Engineer: This site on a thioredoxin family protein from Actinomycetota mixes hydrophobic side chains with arginines, lysines and exposed backbone. How does a binder cover the greasy parts without stranding the polar groups?

The target is: MNAQASPEPAAPAPTGARPPRLAGLEQPGLVFFFDPASGRCRRVEGFLAQVLQRRRNHRTFKLYRVDRDARPELAQRFGIEAVPALAVLEGKQVRARLEEPRGCQDIERFLAPWLH

The starting 80-residue minibinder is: GVEDLSEEEQDEFFDSPRDNGGLTELQFEYFVLRFMIAELPRSRAARRERRRLRRRLRRVIRRIRRLVRRLLREWRAARQ

A model of the two together, with the target as the first chain:
């Protein structure tokens, strides 16, 4: 919106930017950063799945997976230096991050503010 | 469109496990672009990059809309 946007409605009709009211954009997001060559990353992904199946949390987050090598700039912007890693997204912000969880307990403790 | 579905139907549609033809990747790209635009300084030096990111964002929104339209048709056909 420019500074001359008087109470208009002169601004172009919604920019098509009526944000999609799509599921997953209003949920918290959970990003899993990984290295596809890493067995440790596969184990942690399994631990995450176990945590989310417990207590009916399979819909608590929208899950995203990021290959660190394919998108290193995202890892950097999210403050992720080591994989496997998790980051929680709410709104336009990264709310929390956890690097190198060791098992389900680490993940449960990290996600506790959002879990049922 | 999706607006014509009940809230329960919308939840079922978006919670489908079928990954919806890459919808998850587009939704993530939408978030990332909005995050990157929000982080840019409001300086002249950032003007070109801001414009570029905004163009990508508009394109991603259009792609999301088209994909959702297609997935909704498929979802309805599967439920008949």
């Amino acid at each position: 919106m420019n500074a001359q946007a008087s109470p208009e409605p002169a601004a172009p009709a919604p920019t098509g930017a009526r944000p999609p009211r799509l599921a997953g954009l209003e949920q918290p997001g959970l990003v899993f950063f990984f290295d596809p060559a890493s067995g440790r990353c596969r184990r942690v992904e399994g631990f995450l799945a176990q945590v989310l199946q417990r207590r009916r949390n399979h819909r608590t987050f929208k899950l995203y997976r990021v290959d660190r090598d394919a998108r290193p700039e995202l890892a950097q912007r999210f403050g992720i230096e080591a994989v496997p890693a998790l980051a929680v997204l709410e709104g336009k912000q990264v709310r929390a991050r956890l690097e190198e969880p060791r098992g389900c307990q680490d993940i449960e403790r990290f996600l506790a503010p959002w879990l049922h | 469109g999706v607006e014509d579905l009940s809230e329960e139907e919308q939840d079922e549609f978006f919670d489908s496990p079928r990954d919806n033809g890459g919808l998850t990747e587009l939704q993530f790209e939408y978030f990332v672009l909005r995050f990157m635009i929000a982080e840019l300084p409001r300086s002249r030096a950032a003007r070109r990059e801001r414009r570029r990111l905004r163009r990508r964002l508009r394109r991603v929104i259009r792609r999301i809309r088209r994909l959702v339209r297609r997935l909704l048709r498929e979802w309805r056909a599967a439920r008949q």

Analyst: It begins by relying mostly on its second helix. All structures and binding effects here are a prediction model's presumably reasonable guesses, not measurements.

Engineer: What do the binder mutations Thr24Phe, Val32Phe and Ile64Met do together?

Analyst: Thr24 hydrogen-bonds to target Lys62 and touches Tyr64, while Val32 meets target Leu74 and Ile64 target Leu22. Computed binding goes down sharply. No reliable pose emerges, so crowding by the new rings is only a guess.

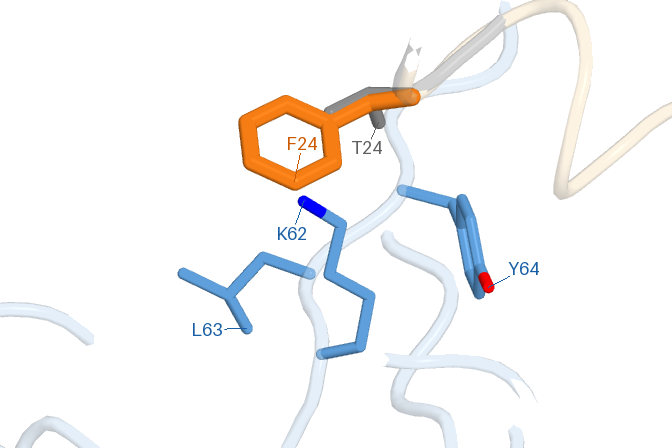
Thr24Phe overlaid near target Lys62 and Tyr64, with the old side chain gray, the new one orange and target residues blue. Dashes in these pictures mark polar contacts in a single prediction; some don't hold up in repeat predictions, and the text doesn't count them.

Engineer: And Phe14Met, Tyr30Met and Val32Trp?

Analyst: The originals rest on target Ala23, Leu25 and Leu74, respectively. This variant badly underperforms the start in silico. Its placement is uncertain, and no single mutation can be blamed.

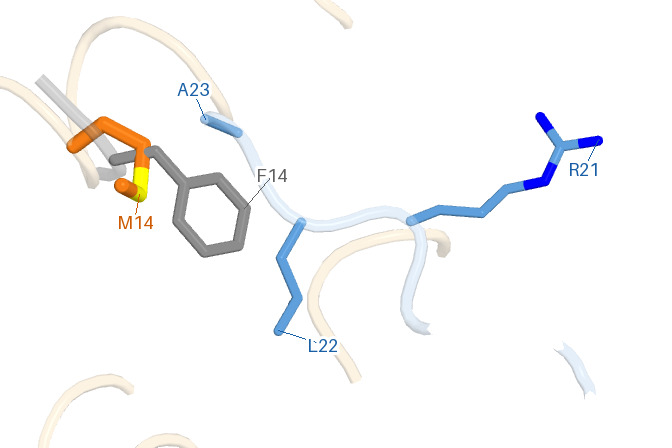
Phe14Met overlaid near target Arg21, Leu22 and Ala23.

Engineer: What about Phe35Val alone?

Analyst: Phe35, on the second helix, lies against target Arg77. The mutation is predicted to be neutral, so the start stays the current lead. Valine only grazes target Lys92 and Gln93, while binder Asp11 gains contact with target Arg59. The ring seems dispensable in this pose.

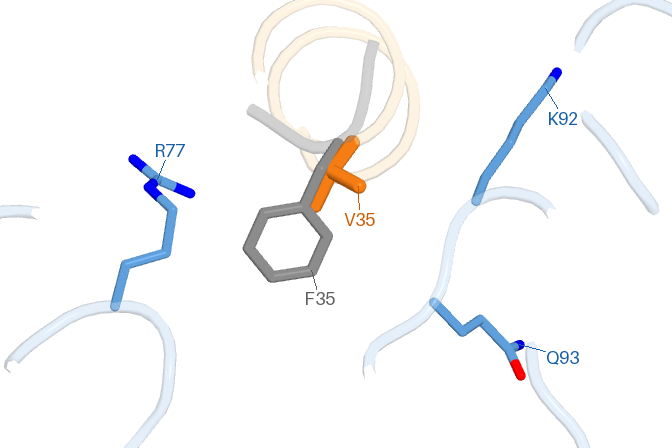
Phe35Val beside target Arg77, Lys92 and Gln93.

Engineer: And Phe35Asn?

Analyst: It replaces the same ring on target Arg77, and the modelled interaction gets much weaker, with no dependable pose. Since valine is tolerated, polarity is a likelier problem than size.

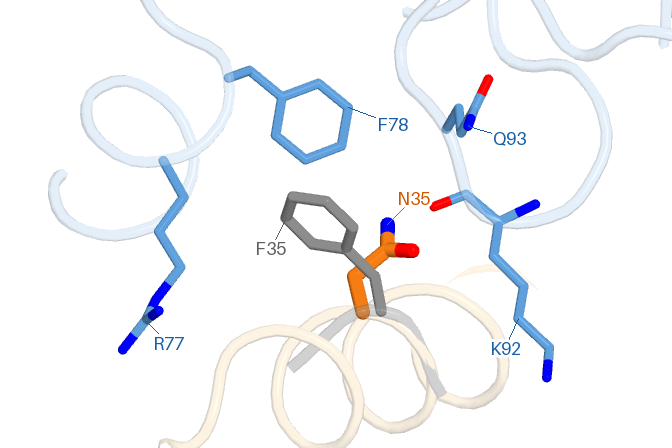
Phe35Asn overlaid near target Arg77, Phe78, Lys92 and Gln93.

Engineer: What happens with Phe31Arg?

Analyst: Phe31, also on the second helix, touches target Leu89. Computed binding goes up greatly, making this variant the current lead. Arginine lies along target Leu25, Tyr64 and Leu89, hydrogen-bonding to that tyrosine and to the backbone of target Gln27 and Leu89. The binder shifts, bringing its Phe35 onto target Lys92 and Gln93. Arginine's stem probably preserves the hydrophobic contact while its tip satisfies oxygens that phenylalanine cannot.

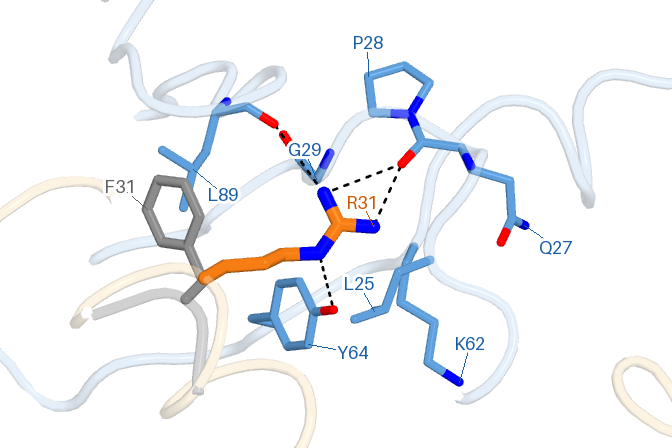
Phe31Arg among target Leu25, Gln27, Tyr64 and Leu89.

Engineer: With Arg31 in place, what about Phe14Glu, Met36Phe and Ala38Gly?

Analyst: Phe14, on the first helix, covers target Arg21, Ala23 and Gly24. Met36 touches target Arg77, and Ala38 target Lys92. The set is predicted to be beneficial, and all three join the current lead. Glu14 hydrogen-bonds to the backbone of target Gly24, Phe36 spans target Leu74 and Arg77, and Gly38 hardly reaches Lys92. Binder Arg34 also loses its close like-charge encounter with that lysine. Any of these could help, but none is isolated.

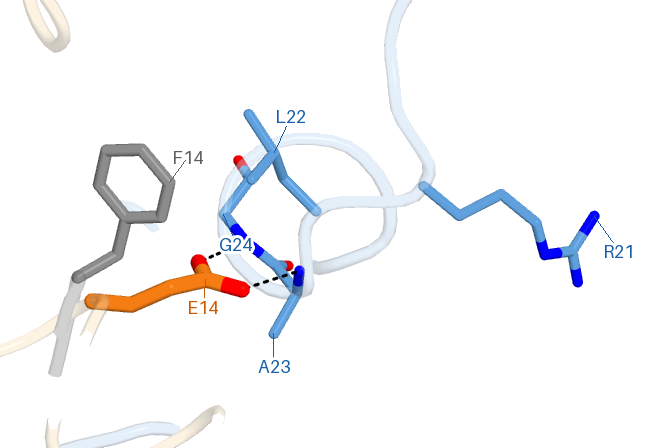
Phe14Glu beside target Arg21, Ala23 and Gly24.

Engineer: How does Asn20Asp fare?

Analyst: Asn20 sits in a binder loop without lasting target contact. The modelled interaction gets far weaker. Aspartate finds no steady partner either, but the binder moves, parting its Tyr30, Arg31 and Ile61 from target Pro19, Leu25 and Ala17, respectively. Local contacts don't explain that movement.

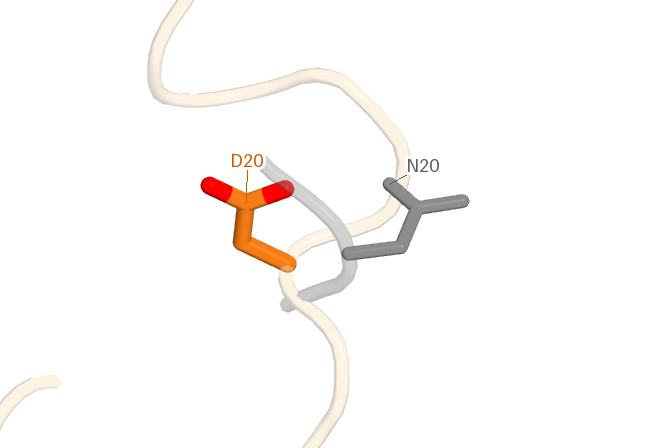
Asn20Asp overlaid, with no target residue close enough to draw.

Engineer: And Arg34Asp, Phe35Tyr and Phe36Asp?

Analyst: Arg34 touches target Gly91 and Lys92. Phe35 now sits among target Arg77, Phe78, Gln93 and Val94, and Phe36 on target Leu74 and Arg77. Computed binding is about unchanged, so the current lead stays. Asp34 forms a salt bridge with target Lys92, and Asp36 with target Arg77. Tyr35 keeps most of the ring's contacts and hydrogen-bonds to that arginine's backbone. However, binder Glu39 loses its bridge to the same arginine, and position 36 leaves target Leu74, so gains and losses may cancel.

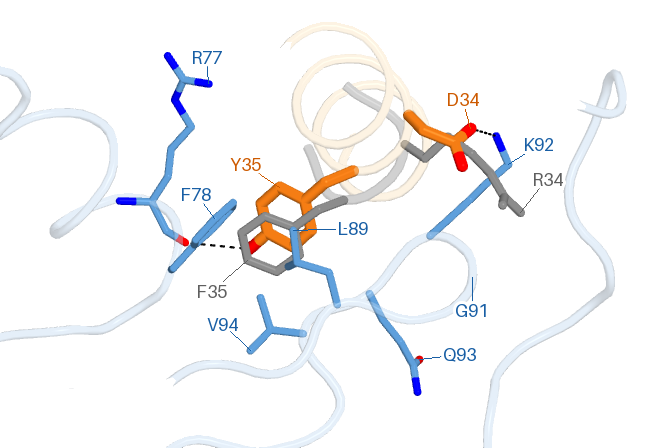
Phe35Tyr and Arg34Asp beside target Arg77, Phe78, Lys92 and Val94.

Engineer: What about Glu14Trp, Tyr30Phe and Ile64Arg?

Analyst: Glu14 bonds to target Gly24's backbone, Tyr30 covers target Pro19 and Leu25, and Ile64 meets target Pro20. The combination is predicted to be strongly deleterious. With no trustworthy pose, I can only suspect the lost hydrogen bond or the charge at a hydrophobic contact.

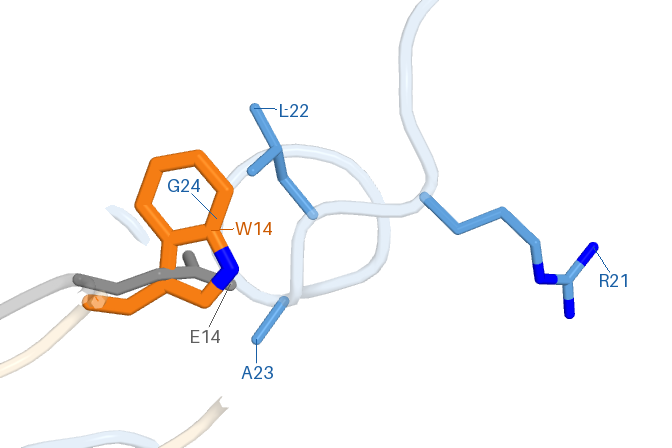
Glu14Trp overlaid near target Arg21, Ala23 and Gly24.

Engineer: What does Phe35Gln do?

Analyst: It removes the ring from target Arg77, Phe78, Gln93 and Val94. Computed binding goes down steeply, and the binder cannot be placed reliably. As with asparagine, an amide seems ill suited to this partly hydrophobic patch.

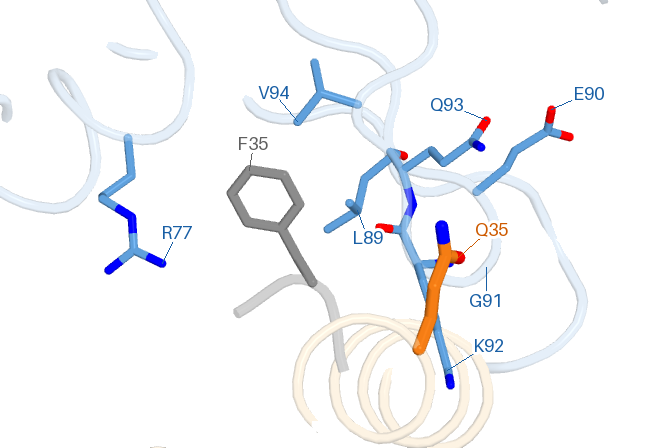
Phe35Gln overlaid near target Arg77, Gln93 and Val94.

Engineer: And Gln27Val, Val32Ser and Ile61Tyr?

Analyst: Binder Gln27 touches target Leu25, Val32 target Leu74, and Ile61 target Ala17 and Pro19. In silico, the variant underperforms by a wide margin and has no settled pose. Serine may be too polar or tyrosine too bulky, but the effects are inseparable.

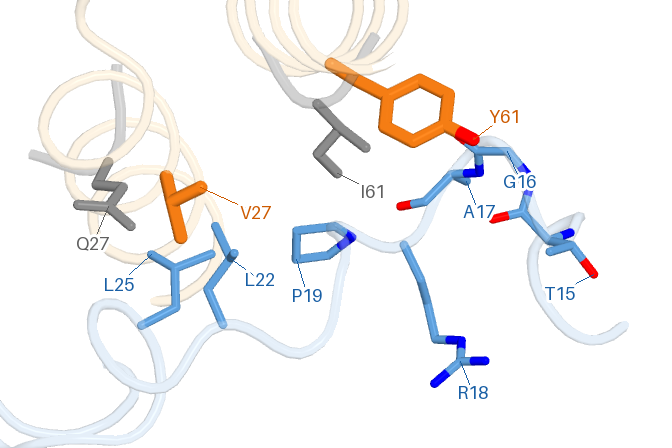
Gln27Val and Ile61Tyr overlaid near target Ala17, Pro19 and Leu25.

Engineer: How about Phe28Trp, Tyr30Val and Val32Tyr?

Analyst: Phe28 nestles among target Val31, Tyr64, Val66 and Leu74. Binder Val32 shares that leucine, and Tyr30 covers target Pro19 and Leu25. The modelled interaction gets much weaker. The geometry is unresolved, though two enlarged neighbours could overfill the space around target Leu74.

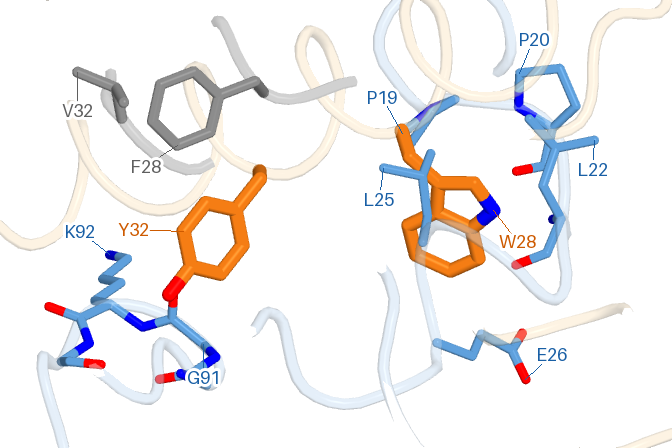
Phe28Trp and Val32Tyr overlaid, with target Pro19, Leu22, Leu25 and Lys92 drawn.

Engineer: What follows from Gln10Tyr, Asp15Glu and Ile61His?

Analyst: Gln10 brushes target Arg21 and Leu22, Asp15 pairs with target Arg59, and Ile61 rests on target Ala17 and Pro19. These mutations are predicted to be highly deleterious together. No convincing pose is available to explain why.

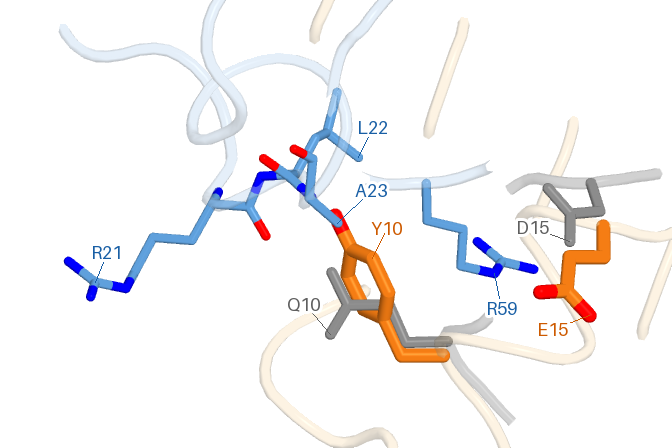
Gln10Tyr and Asp15Glu overlaid near target Arg21, Leu22 and Arg59.

Engineer: And Asp11Leu, Tyr30Gln and Arg34Ile?

Analyst: Asp11 forms a salt bridge with target Arg59, Tyr30 covers target Pro19 and Leu25, and Arg34 touches target Gly91 and Lys92. Computed binding goes down. Ile34 still meets target Lys92, but Leu11 and Gln30 only skim target Arg59 and Leu25. The binder shifts, its Ile61 leaving target Ala17 and its Arg65 leaving target Arg18 and Pro20. Losing the salt bridge and the ring plausibly loosens the fit.

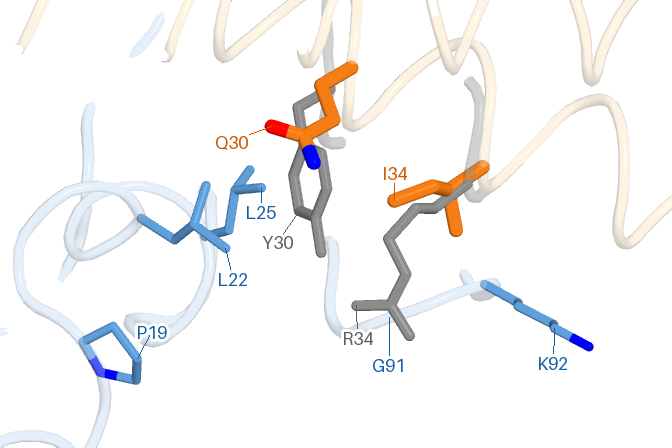
Arg34Ile and Tyr30Gln beside target Pro19, Leu25 and Lys92.

Engineer: What about Phe28Leu, Arg31Glu and Phe36Arg?

Analyst: Phe28 fills the patch around target Val66. Arg31 hydrogen-bonds to target Tyr64 and the backbone of target Gly24 and Gln27, while Phe36 spans target Leu74 and Arg77. The variant severely underperforms in silico, with no credible pose. Glutamate cannot donate those hydrogen bonds, and Arg36 might repel target Arg77, though neither cause is established.

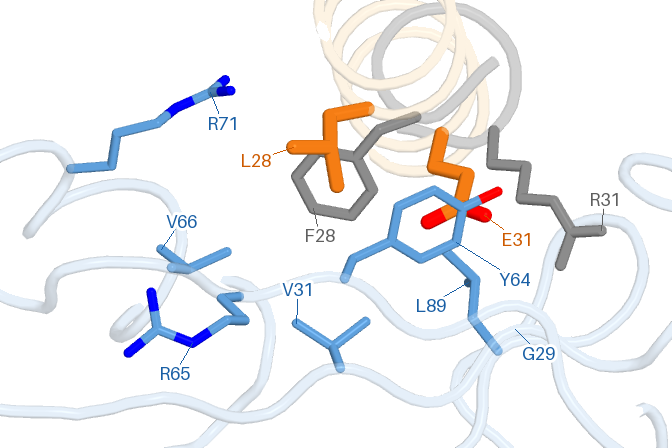
Arg31Glu and Phe28Leu overlaid near target Val31, Tyr64, Val66 and Leu89.

Engineer: And Asp11Arg, Arg31Lys and Ile64Leu?

Analyst: Asp11 pairs with target Arg59, Arg31 holds its network around target Tyr64, and Ile64 touches target Pro20. The modelled interaction gets far weaker, leaving the placement uncertain. Lysine may be unable to reproduce arginine's spread of hydrogen bonds, but repulsion between binder Arg11 and target Arg59 is also plausible.

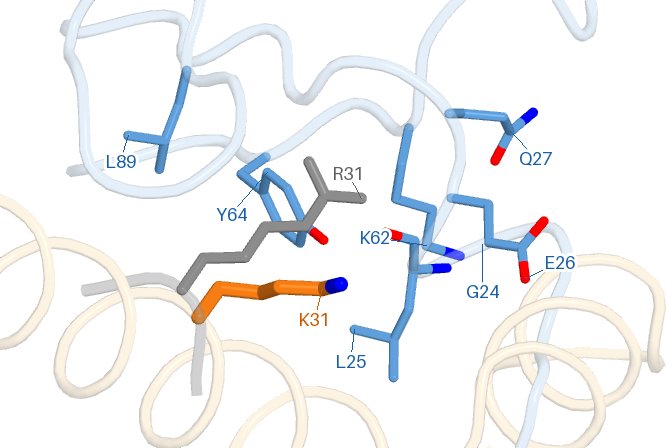
Arg31Lys overlaid near target Gly24, Gln27, Tyr64 and Leu89.

Engineer: Which design comes out best overall?

Analyst: The one carrying Phe14Glu, Phe31Arg, Met36Phe and Ala38Gly. It far outperforms the start in silico, with a confidently predicted interface.

Its sequence is: GVEDLSEEEQDEFEDSPRDNGGLTELQFEYRVLRFFIGELPRSRAARRERRRLRRRLRRVIRRIRRLVRRLLREWRAARQ

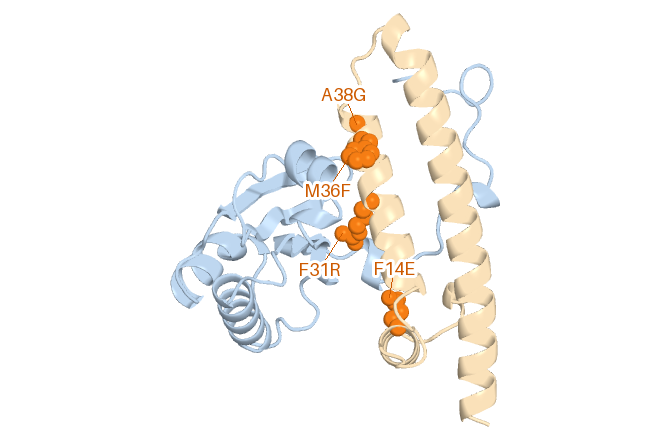
The final complex, with the target pale blue, the binder pale orange and side chains that differ from the start as orange spheres.

Engineer: So what does this target want from a binder?

Analyst: Most clearly, the predictions favor arginine at binder position 31, combining contact with target Leu25 and Leu89 with hydrogen bonds to target Tyr64 and nearby backbone. Position 35 prefers hydrophobic character: phenylalanine serves, valine is tolerated in the starting design, and tyrosine is tolerated alongside other mutations.

The favored design also lays Phe28, Val32 and Phe36 around target Leu74, and Tyr30 on target Pro19 and Leu25. Its third helix sets Ile61, Ile64 and Val68 against the target's stretch from Ala17 to Leu22. Acidic side chains supply polar contacts: Asp11 and Asp15 with target Arg59, Glu29 with target Arg71, Glu39 with target Arg77, and Glu14 with target Gly24's backbone.

The predictions argue against amides at binder position 35 and aspartate at loop position 20. More tentatively, because those mutations come in groups, they disfavor aromatic rings at 32 or 61 and replacing Asp11, Tyr30 or Arg31.